# Substitutions in a minibinder against an NmrA-like protein

The target was an NmrA-like domain-containing protein from Pseudomonadota.

Target sequence: MALPLGSGKTSPISAVDVARAVAAILDDPAPHIGQIYDLTGSESTDLDHYARVFSEALGRPIAYRDVPLPAWSEGLRQAKYPEHVVRHLSAMAELTKQGRYDRMTDTLRKLTGEAPTNMRDFVKLHAAEFKQHGPTPS

Starting binder: SMLDIKYLFEYMKNLPNYVKNPEALKLSKQYKGKSAEEILKILIKYFNQYLKGKITLEEMFSKILEEAAQ

This is the structural model for those sequences.
């Protein structure tokens, strides 16, 4: 995994858990009007940790390599990503390196009644899918 | 490519998610219940449109809520 994230920590949430939050809001929206929700996973760790989790669960070597943000952003442009997407992802990478995504909230549990899926448990549960499509669920 | 959707989806998971949407109340009156899997398909569809530059991030969240409520 070659990413411009330095030693920044993140708290990723699964797309299924985001979908659970959307369902909860639509089911009873009155208390949610005007609210801004920061949805996080159940832990905040660095990319070396996540690479080890993926490597162990998938049974193949996966490592994190920090790369320069300008070179990574240019790679996105060469892959024909729109400039506004390149700028958005570059800003997120910079904020990650600054520690702005090293946080956890209780928001998903408050919305849905259940904690976010742990990344290790998620990868183990879906190991066959990850081996076919990489670390992100399809 | 391997660089694109899967890694970008990981970044989307960490965005502050918000909808300041006075229409949420109207949408909930239409909402007939959907599984998390059905809503996940809607999320992926509009995230791909955002990555292609077809819609803004704010439009993406609005479209997800609108379709999920149908």
């Amino acid at each position: 995994m070659a990413l411009p994230l330095g030693s920044g920590k993140t708290s990723p949430i699964s797309a299924v858990d985001v979908a659970r939050a959307v369902a909860a809001i639509l089911d009873d929206p009155a208390p949610h009007i005007g609210q801004i929700y920061d949805l996080t996973g159940s832990e905040s760790t660095d990319l070396d940790h996540y690479a080890r989790v993926f490597s162990e669960a998938l049974g193949r070597p996966i490592a994190y390599r920090d790369v320069p943000l300008p070179a990574w952003s240019e790679g996105l442009r060469q892959a024909k990503y729109p400039e506004h997407v390149v700028r958005h992802l570059s800003a997120m990478a910079e904020l990650t390196k600054q520690g702005r995504y090293d946080r956890m909230t209780d928001t998903l549990r408050k919305l849905t009644g259940e904690a976010p899926t742990n990344m290790r448990d998620f990868v183990k549960l879906h190991a066959a899918e990850f081996k076919q499509h990489g670390p992100t669920p399809s | 490519s391997m660089l694109d959707i899967k890694y970008l989806f990981e970044y989307m998971k960490n965005l502050p998610n918000y909808v300041k949407n006075p229409e949420a109340l109207k949408l909930s009156k239409q909402y007939k219940g959907k599984s998390a899997e059905e809503i996940l398909k809607i999320l992926i569809k509009y995230f791909n449109q955002y990555l292609k530059g077809k819609i803004t991030l704010e439009e993406m969240f609005s479209k997800i809520l609108e379709e999920a409520a149908q």

All structures and effects on binding were computed, and none was tested experimentally.

## Valine at 18, tryptophan at 40

Consider valine in place of the binder's Tyr18 and tryptophan in place of Leu40. Predicted affinity was lowered, so the start remained the running best. Tyr18 had rested on target Ile36, and Leu40 on target Ala15 and Val16. The mutant could not be placed reliably; lost packing or a crowded indole could have been responsible.

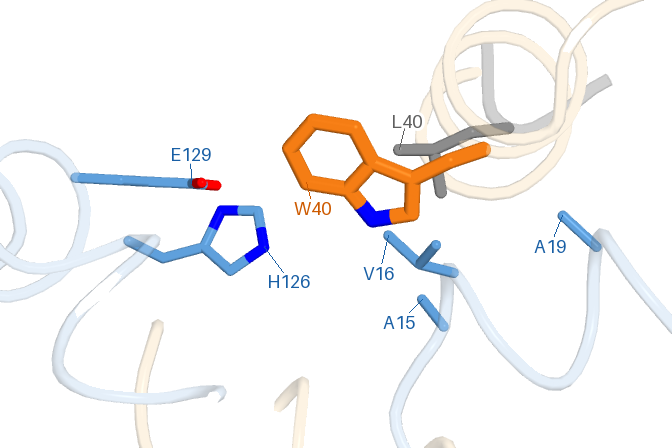
Tryptophan in place of Leu40 near target Ala15 and Val16, with the old side chain gray, the new orange and target residues blue. In every panel, a dashed line is a polar contact in that particular model; the discussion ignores those that don't recur across predictions.

## Glutamine at 14, phenylalanine at 15

With glutamine in place of Asn14 and phenylalanine in place of Leu15, the modelled association seemed to hold. In a shifted pose, Gln14 hydrogen-bonded to target Tyr101, while Phe15 found no steady partner. Neither was kept.

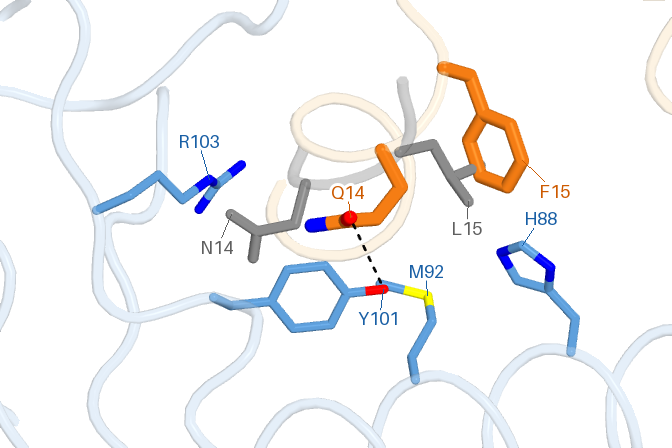
Glutamine and phenylalanine in place of Asn14 and Leu15 near target His88 and Tyr101, with the old binder laid onto the new pose.

## Lysine at 17, aspartate at 36

Honestly, the mutant with lysine in place of Asn17 and aspartate in place of Ala36 looked like a long step backward in the prediction, with no dependable pose. Asn17 had touched target Leu39, and Ala36 had grazed target Val16, Ala19 and Arg20. Charge may have been unwelcome beside these mostly nonpolar residues.

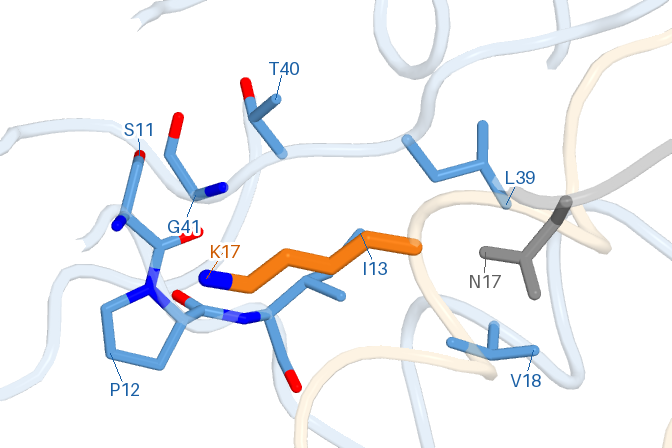
Lysine in place of Asn17, overlaid on the earlier pose, near target Ile13 and Leu39.

## Glutamate at 15, isoleucine at 68

Given glutamate in place of Leu15 and isoleucine in place of Ala68, the model expected diminished binding. Leu15 had only brushed target His88, and Ala68 target Val22 and Leu26. With the new pose uncertain, these light contacts explained little.

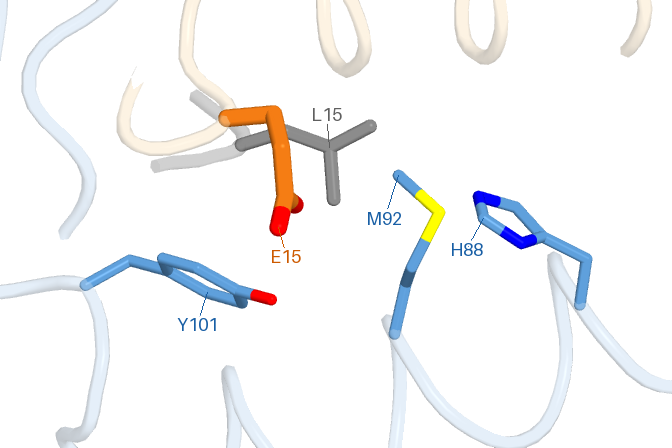
Glutamate in place of Leu15 near target His88, Met92 and Tyr101.

## Leucine at 6, arginine at 39

Following substitution of leucine in place of Lys6 and arginine in place of Ile39, the target was predicted to be bound worse than by the running best. No convincing pose emerged. Lys6 had lacked a steady partner, whereas Ile39 had covered target Ala19, Val22 and Ala23, making arginine on that greasy patch the likelier culprit.

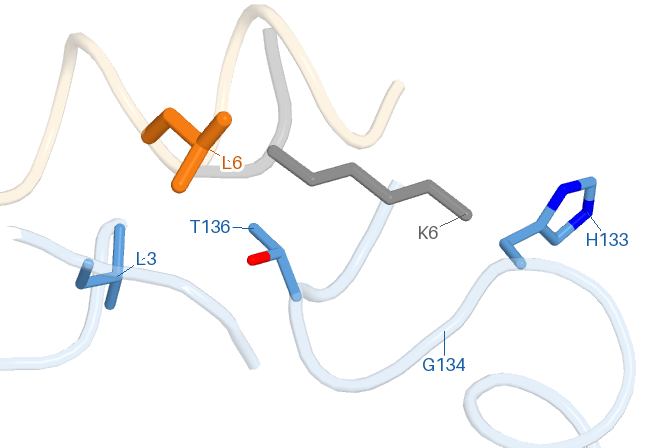
Leucine in place of Lys6, overlaid on the earlier pose, near target Leu3 and Thr136.

## Leucine at 68

Consider leucine in place of Ala68. Computed affinity fell below that of the running best, and the pose became uncertain. As the earlier isoleucine mutant also suggested, there may have been little room beside target Val22 and Leu26.

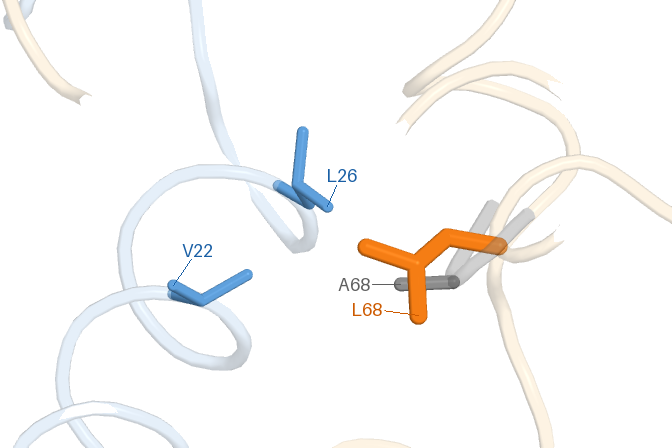
Leucine in place of Ala68 near target Val22 and Leu26.

## Phenylalanine at 6

With phenylalanine in place of Lys6, the predicted association seemed to improve, and this mutant became the running best. Where lysine had made no lasting contact, the ring lay against target Pro12, Tyr50 and Phe54, plausibly giving the binder's first helix a hydrophobic anchor. The pose shifted, bringing binder Ile5, Tyr7 and Leu8 onto target Phe130, Trp72 and Ala15, respectively.

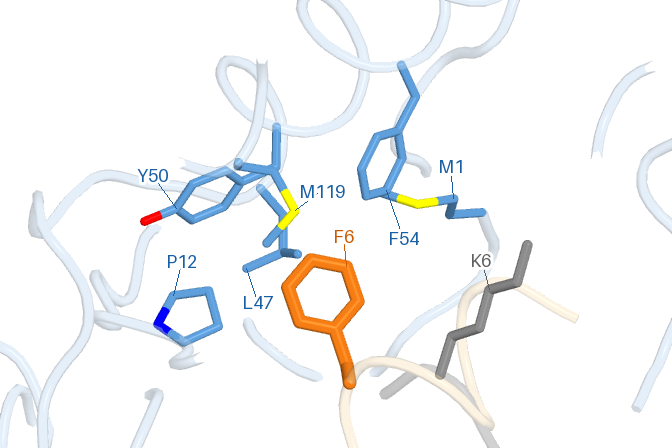
Phenylalanine in place of Lys6 near target Pro12, Tyr50 and Phe54, with the old binder laid onto the new pose.

## Tryptophan at 43 and 69

The mutant with tryptophan in place of both Leu43 and Ala69 frankly looked like a large predicted setback, and its placement was unresolved. Leu43 had sat against target Ala19, while Ala69 had skimmed target Leu26. One or both indoles were probably too bulky for that helix face.

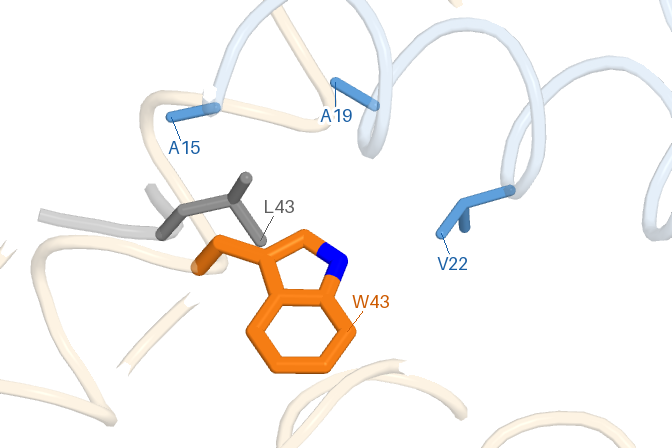
Tryptophan in place of Leu43 near target Ala15, Ala19 and Val22.

## Valine at 9, phenylalanine at 17

Given valine in place of Phe9 and phenylalanine in place of Asn17, binding was expected to diminish. Phe9 had spanned target Ile13, Ser14, Ala15, Met119 and Phe122; in the shifted pose, valine reached only target Pro12 and Phe122. Phe17 met target Val18 and Val22 but lacked asparagine's hydrogen bond to the backbone of target Tyr37. Either loss could have mattered.

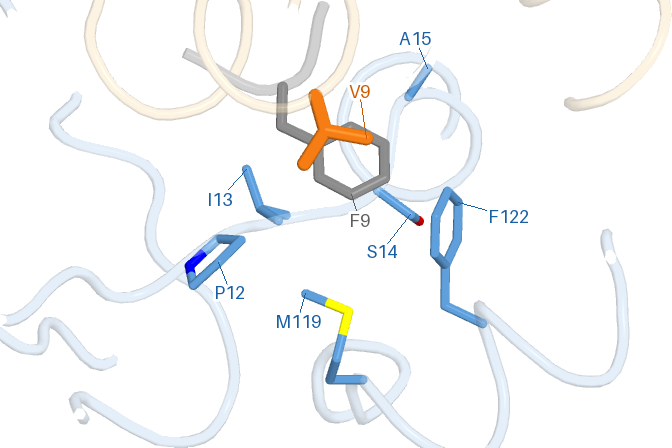
Valine in place of Phe9 near target Pro12, Ile13, Met119 and Phe122.

## Phenylalanine at 50

Following substitution of phenylalanine in place of the binder's Tyr50, the target was predicted to be bound about as well as before. Both rings lay on target His84 and Val85, so the hydroxyl appeared dispensable. The running best kept its tyrosine.

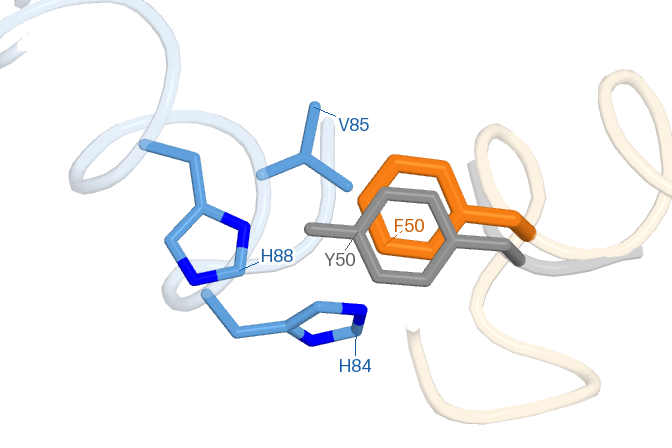
Phenylalanine in place of binder Tyr50 near target His84 and Val85.

## Phenylalanine at 3

Consider phenylalanine in place of the binder's Leu3. Predicted affinity was essentially neither raised nor lowered, and leucine stayed. The ring firmed up glancing contacts with target Leu3 and Trp72, but binder Met2 left target Phe130, perhaps cancelling the benefit.

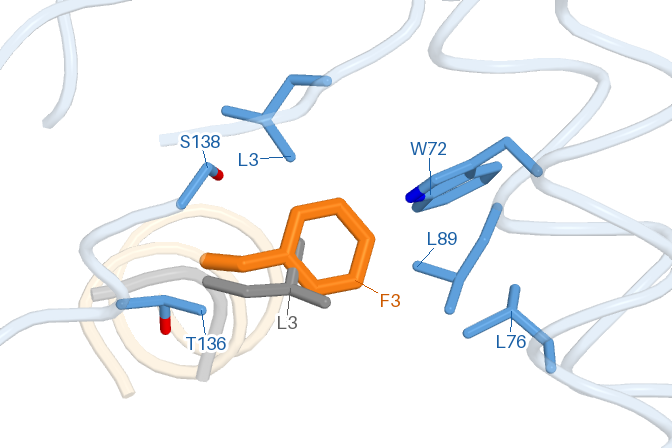
Phenylalanine in place of binder Leu3 near target Leu3 and Trp72.

## Threonine at 10, asparagine at 50

With threonine in place of Glu10 and asparagine in place of binder Tyr50, the modelled association seemed to deteriorate. Thr10 scarcely reached target Met92, where glutamate had packed. Asn50 hydrogen-bonded to target His84 but gave up the ring's packing, possibly a poor trade. Binder Tyr11 also lost its hydrogen bond to target His88.

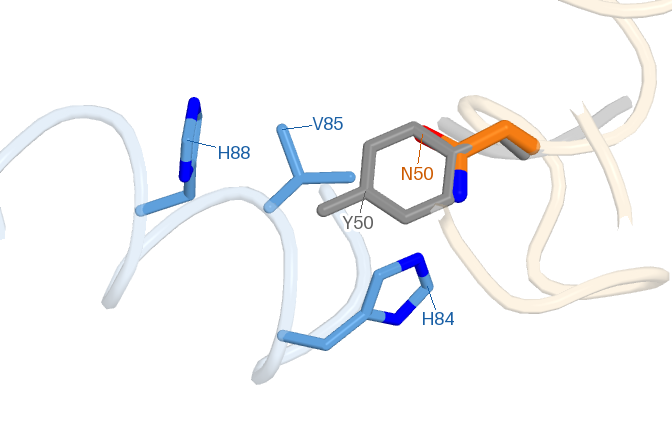
Asparagine in place of binder Tyr50 near target His84, Val85 and His88.

## Alanine at 4, glutamate at 28

Honestly, the mutant with alanine in place of Asp4 and glutamate in place of Ser28 looked like a major step backward in the model, with no trustworthy pose. Asp4 had been peripheral, but Ser28 had nestled against target Leu26 and Pro29. A longer, acidic side chain might have crowded them or repelled target Asp27.

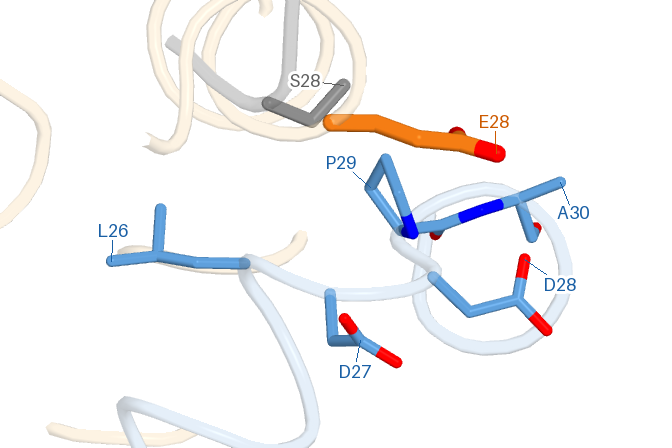
Glutamate in place of Ser28, overlaid on the earlier pose, near target Leu26, Asp27 and Pro29.

## Aspartate at 10, proline at 51

Given aspartate in place of Glu10 and proline in place of Leu51, the model expected weaker binding. Asp10 retained target Met92 and added a hydrogen bond to target His88, but Pro51 lost leucine's contact with target Tyr81 and may have strained its own helix. The pose moved, taking binder Met2 and Ile5 off target Phe130.

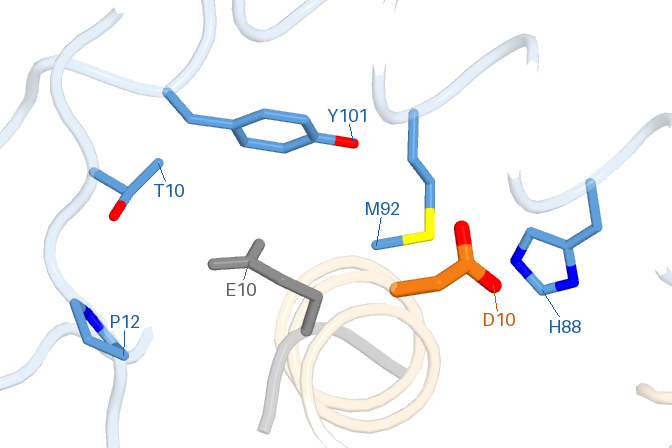
Aspartate in place of Glu10 near target His88 and Met92.

## Leucine at 2, alanine at 40

Following substitution of leucine in place of Met2 and alanine in place of Leu40, the target was predicted to be bound far better, and both were carried forward. Position 2 moved from target Phe54 and Phe130 to target Met1, Leu3, Pro135 and Thr136. Ala40 touched target Val16 as well as Ala15, while binder Ala36, Leu43 and Ile44 gained contacts along the same target helix. The smaller residue may have let the helices close together, though neither substitution was tested alone.

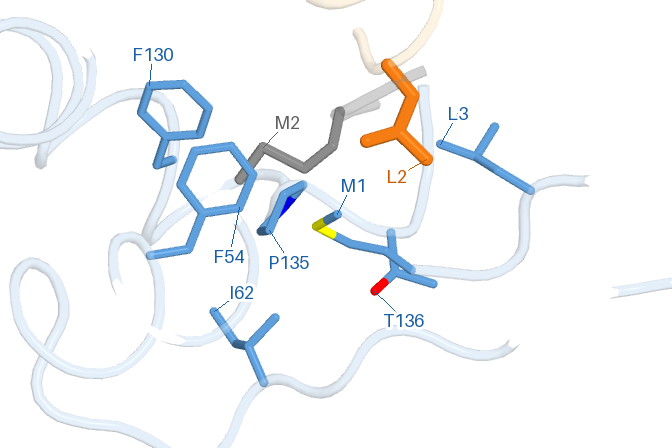
Leucine in place of Met2 near target Met1, Leu3, Phe54 and Pro135.

## Methionine at 2, leucine at 19

Consider methionine in place of Leu2 and leucine in place of Val19. Predicted affinity was greatly raised, making this the running best. Met2 lay against target Met1, Phe54 and Pro135. Leu19 only grazed target Ile25, Pro29 and Ile33, whereas valine had packed on the first of these. Those contacts hardly explained the gain, which may have arisen elsewhere: binder Ile5 acquired packing on target Pro12 and a main-chain hydrogen bond with target Ile13.

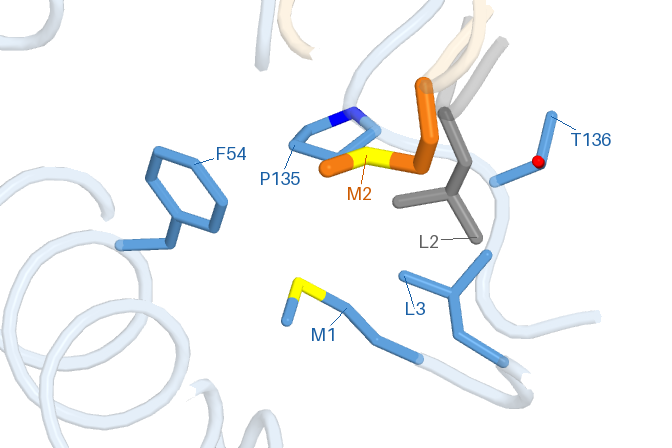
Methionine in place of Leu2 near target Met1, Phe54 and Pro135.

## Glutamate at 11

With glutamate in place of Tyr11, the computed association seemed to deteriorate. Glu11 preserved the hydrogen bond and packing with target His88 and also reached target Met92. However, the pose shifted and binder Ile5 lost target Pro12, Ile13 and Met119, suggesting that the ring had helped seat the whole helix.

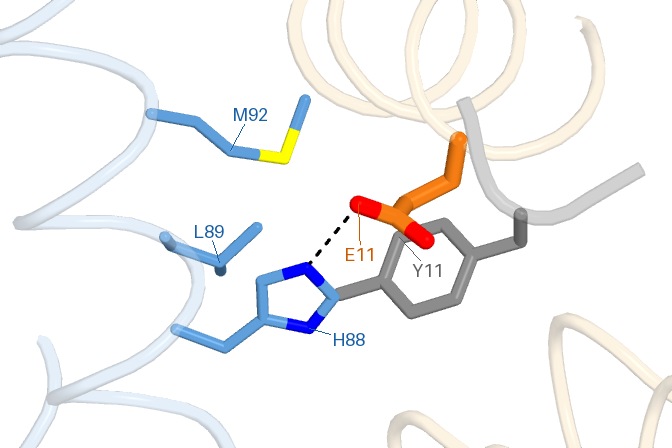
Glutamate in place of Tyr11 near target His88 and Met92.

## Phenylalanine at 20, leucine at 40

The mutant with phenylalanine in place of Lys20 and leucine in place of Ala40 looked like a big step backward in the prediction. Position 20 exchanged packing on target Ile33 for a main-chain hydrogen bond with target Gly34. Leu40 still met target Ala15 and Val16, but the binder shifted and its Ile5 lost the same partners. This fitted a preference for alanine at 40 without isolating it.

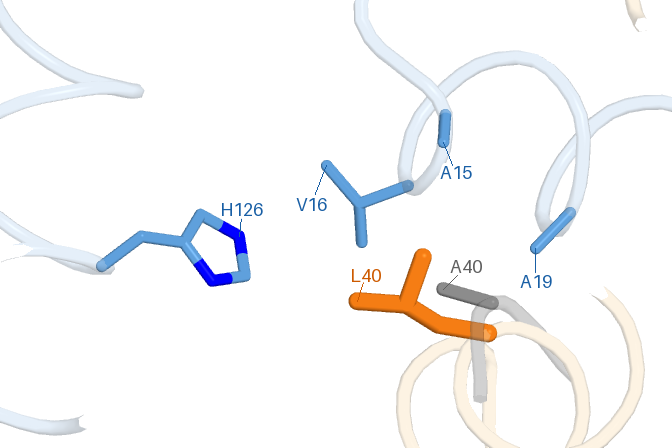
Leucine in place of Ala40 near target Ala15 and Val16.

## Isoleucine at 2

Given isoleucine in place of Met2, the model expected diminished binding. Isoleucine kept target Met1 and Pro135 but traded target Phe54 for target Leu3. Binder Ile5 again came away from target Pro12, Ile13 and Met119, so flexible methionine may have suited this pose better than a β-branched residue.

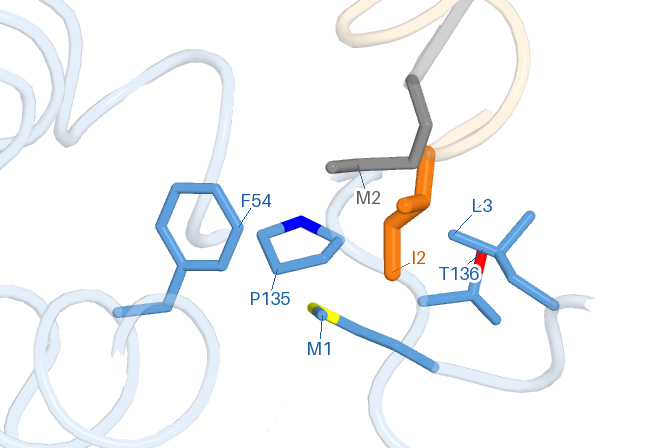
Isoleucine in place of Met2 near target Met1, Leu3, Phe54 and Pro135.

## The overall best and what the predictions favored

The best design came from the mutant with methionine at 2 and leucine at 19, and was predicted to bind far better than the start. Altogether it carried phenylalanine in place of Lys6, leucine in place of Val19 and alanine in place of Leu40.

Final binder: SMLDIFYLFEYMKNLPNYLKNPEALKLSKQYKGKSAEEIAKILIKYFNQYLKGKITLEEMFSKILEEAAQ

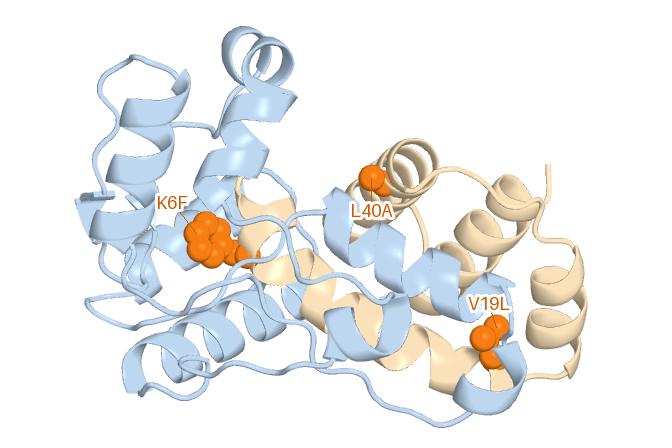
The final complex, with the target pale blue, the binder pale orange and side chains differing from the start as orange spheres.

The predictions favored a largely hydrophobic interface carried by the binder's first and third helices. On the first, the clearest preference was phenylalanine at 6, which finally rested on target Leu3, Thr10, Pro12 and Leu47. Methionine outranked isoleucine at 2, tyrosine outranked glutamate at 11, and a large ring probably suited 9. Binder Ile5, Lys13 and Pro16 added main-chain hydrogen bonds to target Ile13, Tyr37 and Gly34.

On the third helix, the favored pattern was alanine at 36 and 40 with medium aliphatic residues at 39 and 43, facing the target helix from Ala15 to Ala23. Either tyrosine or phenylalanine served at 50, beside target Val85.

The predictions argued against added bulk or charge at binder positions 28, 36, 39, 40, 43 and 68, and against proline at 51, although only 68 was tested alone. A new hydrogen bond or local contact was no assurance of better predicted binding when packing was lost elsewhere.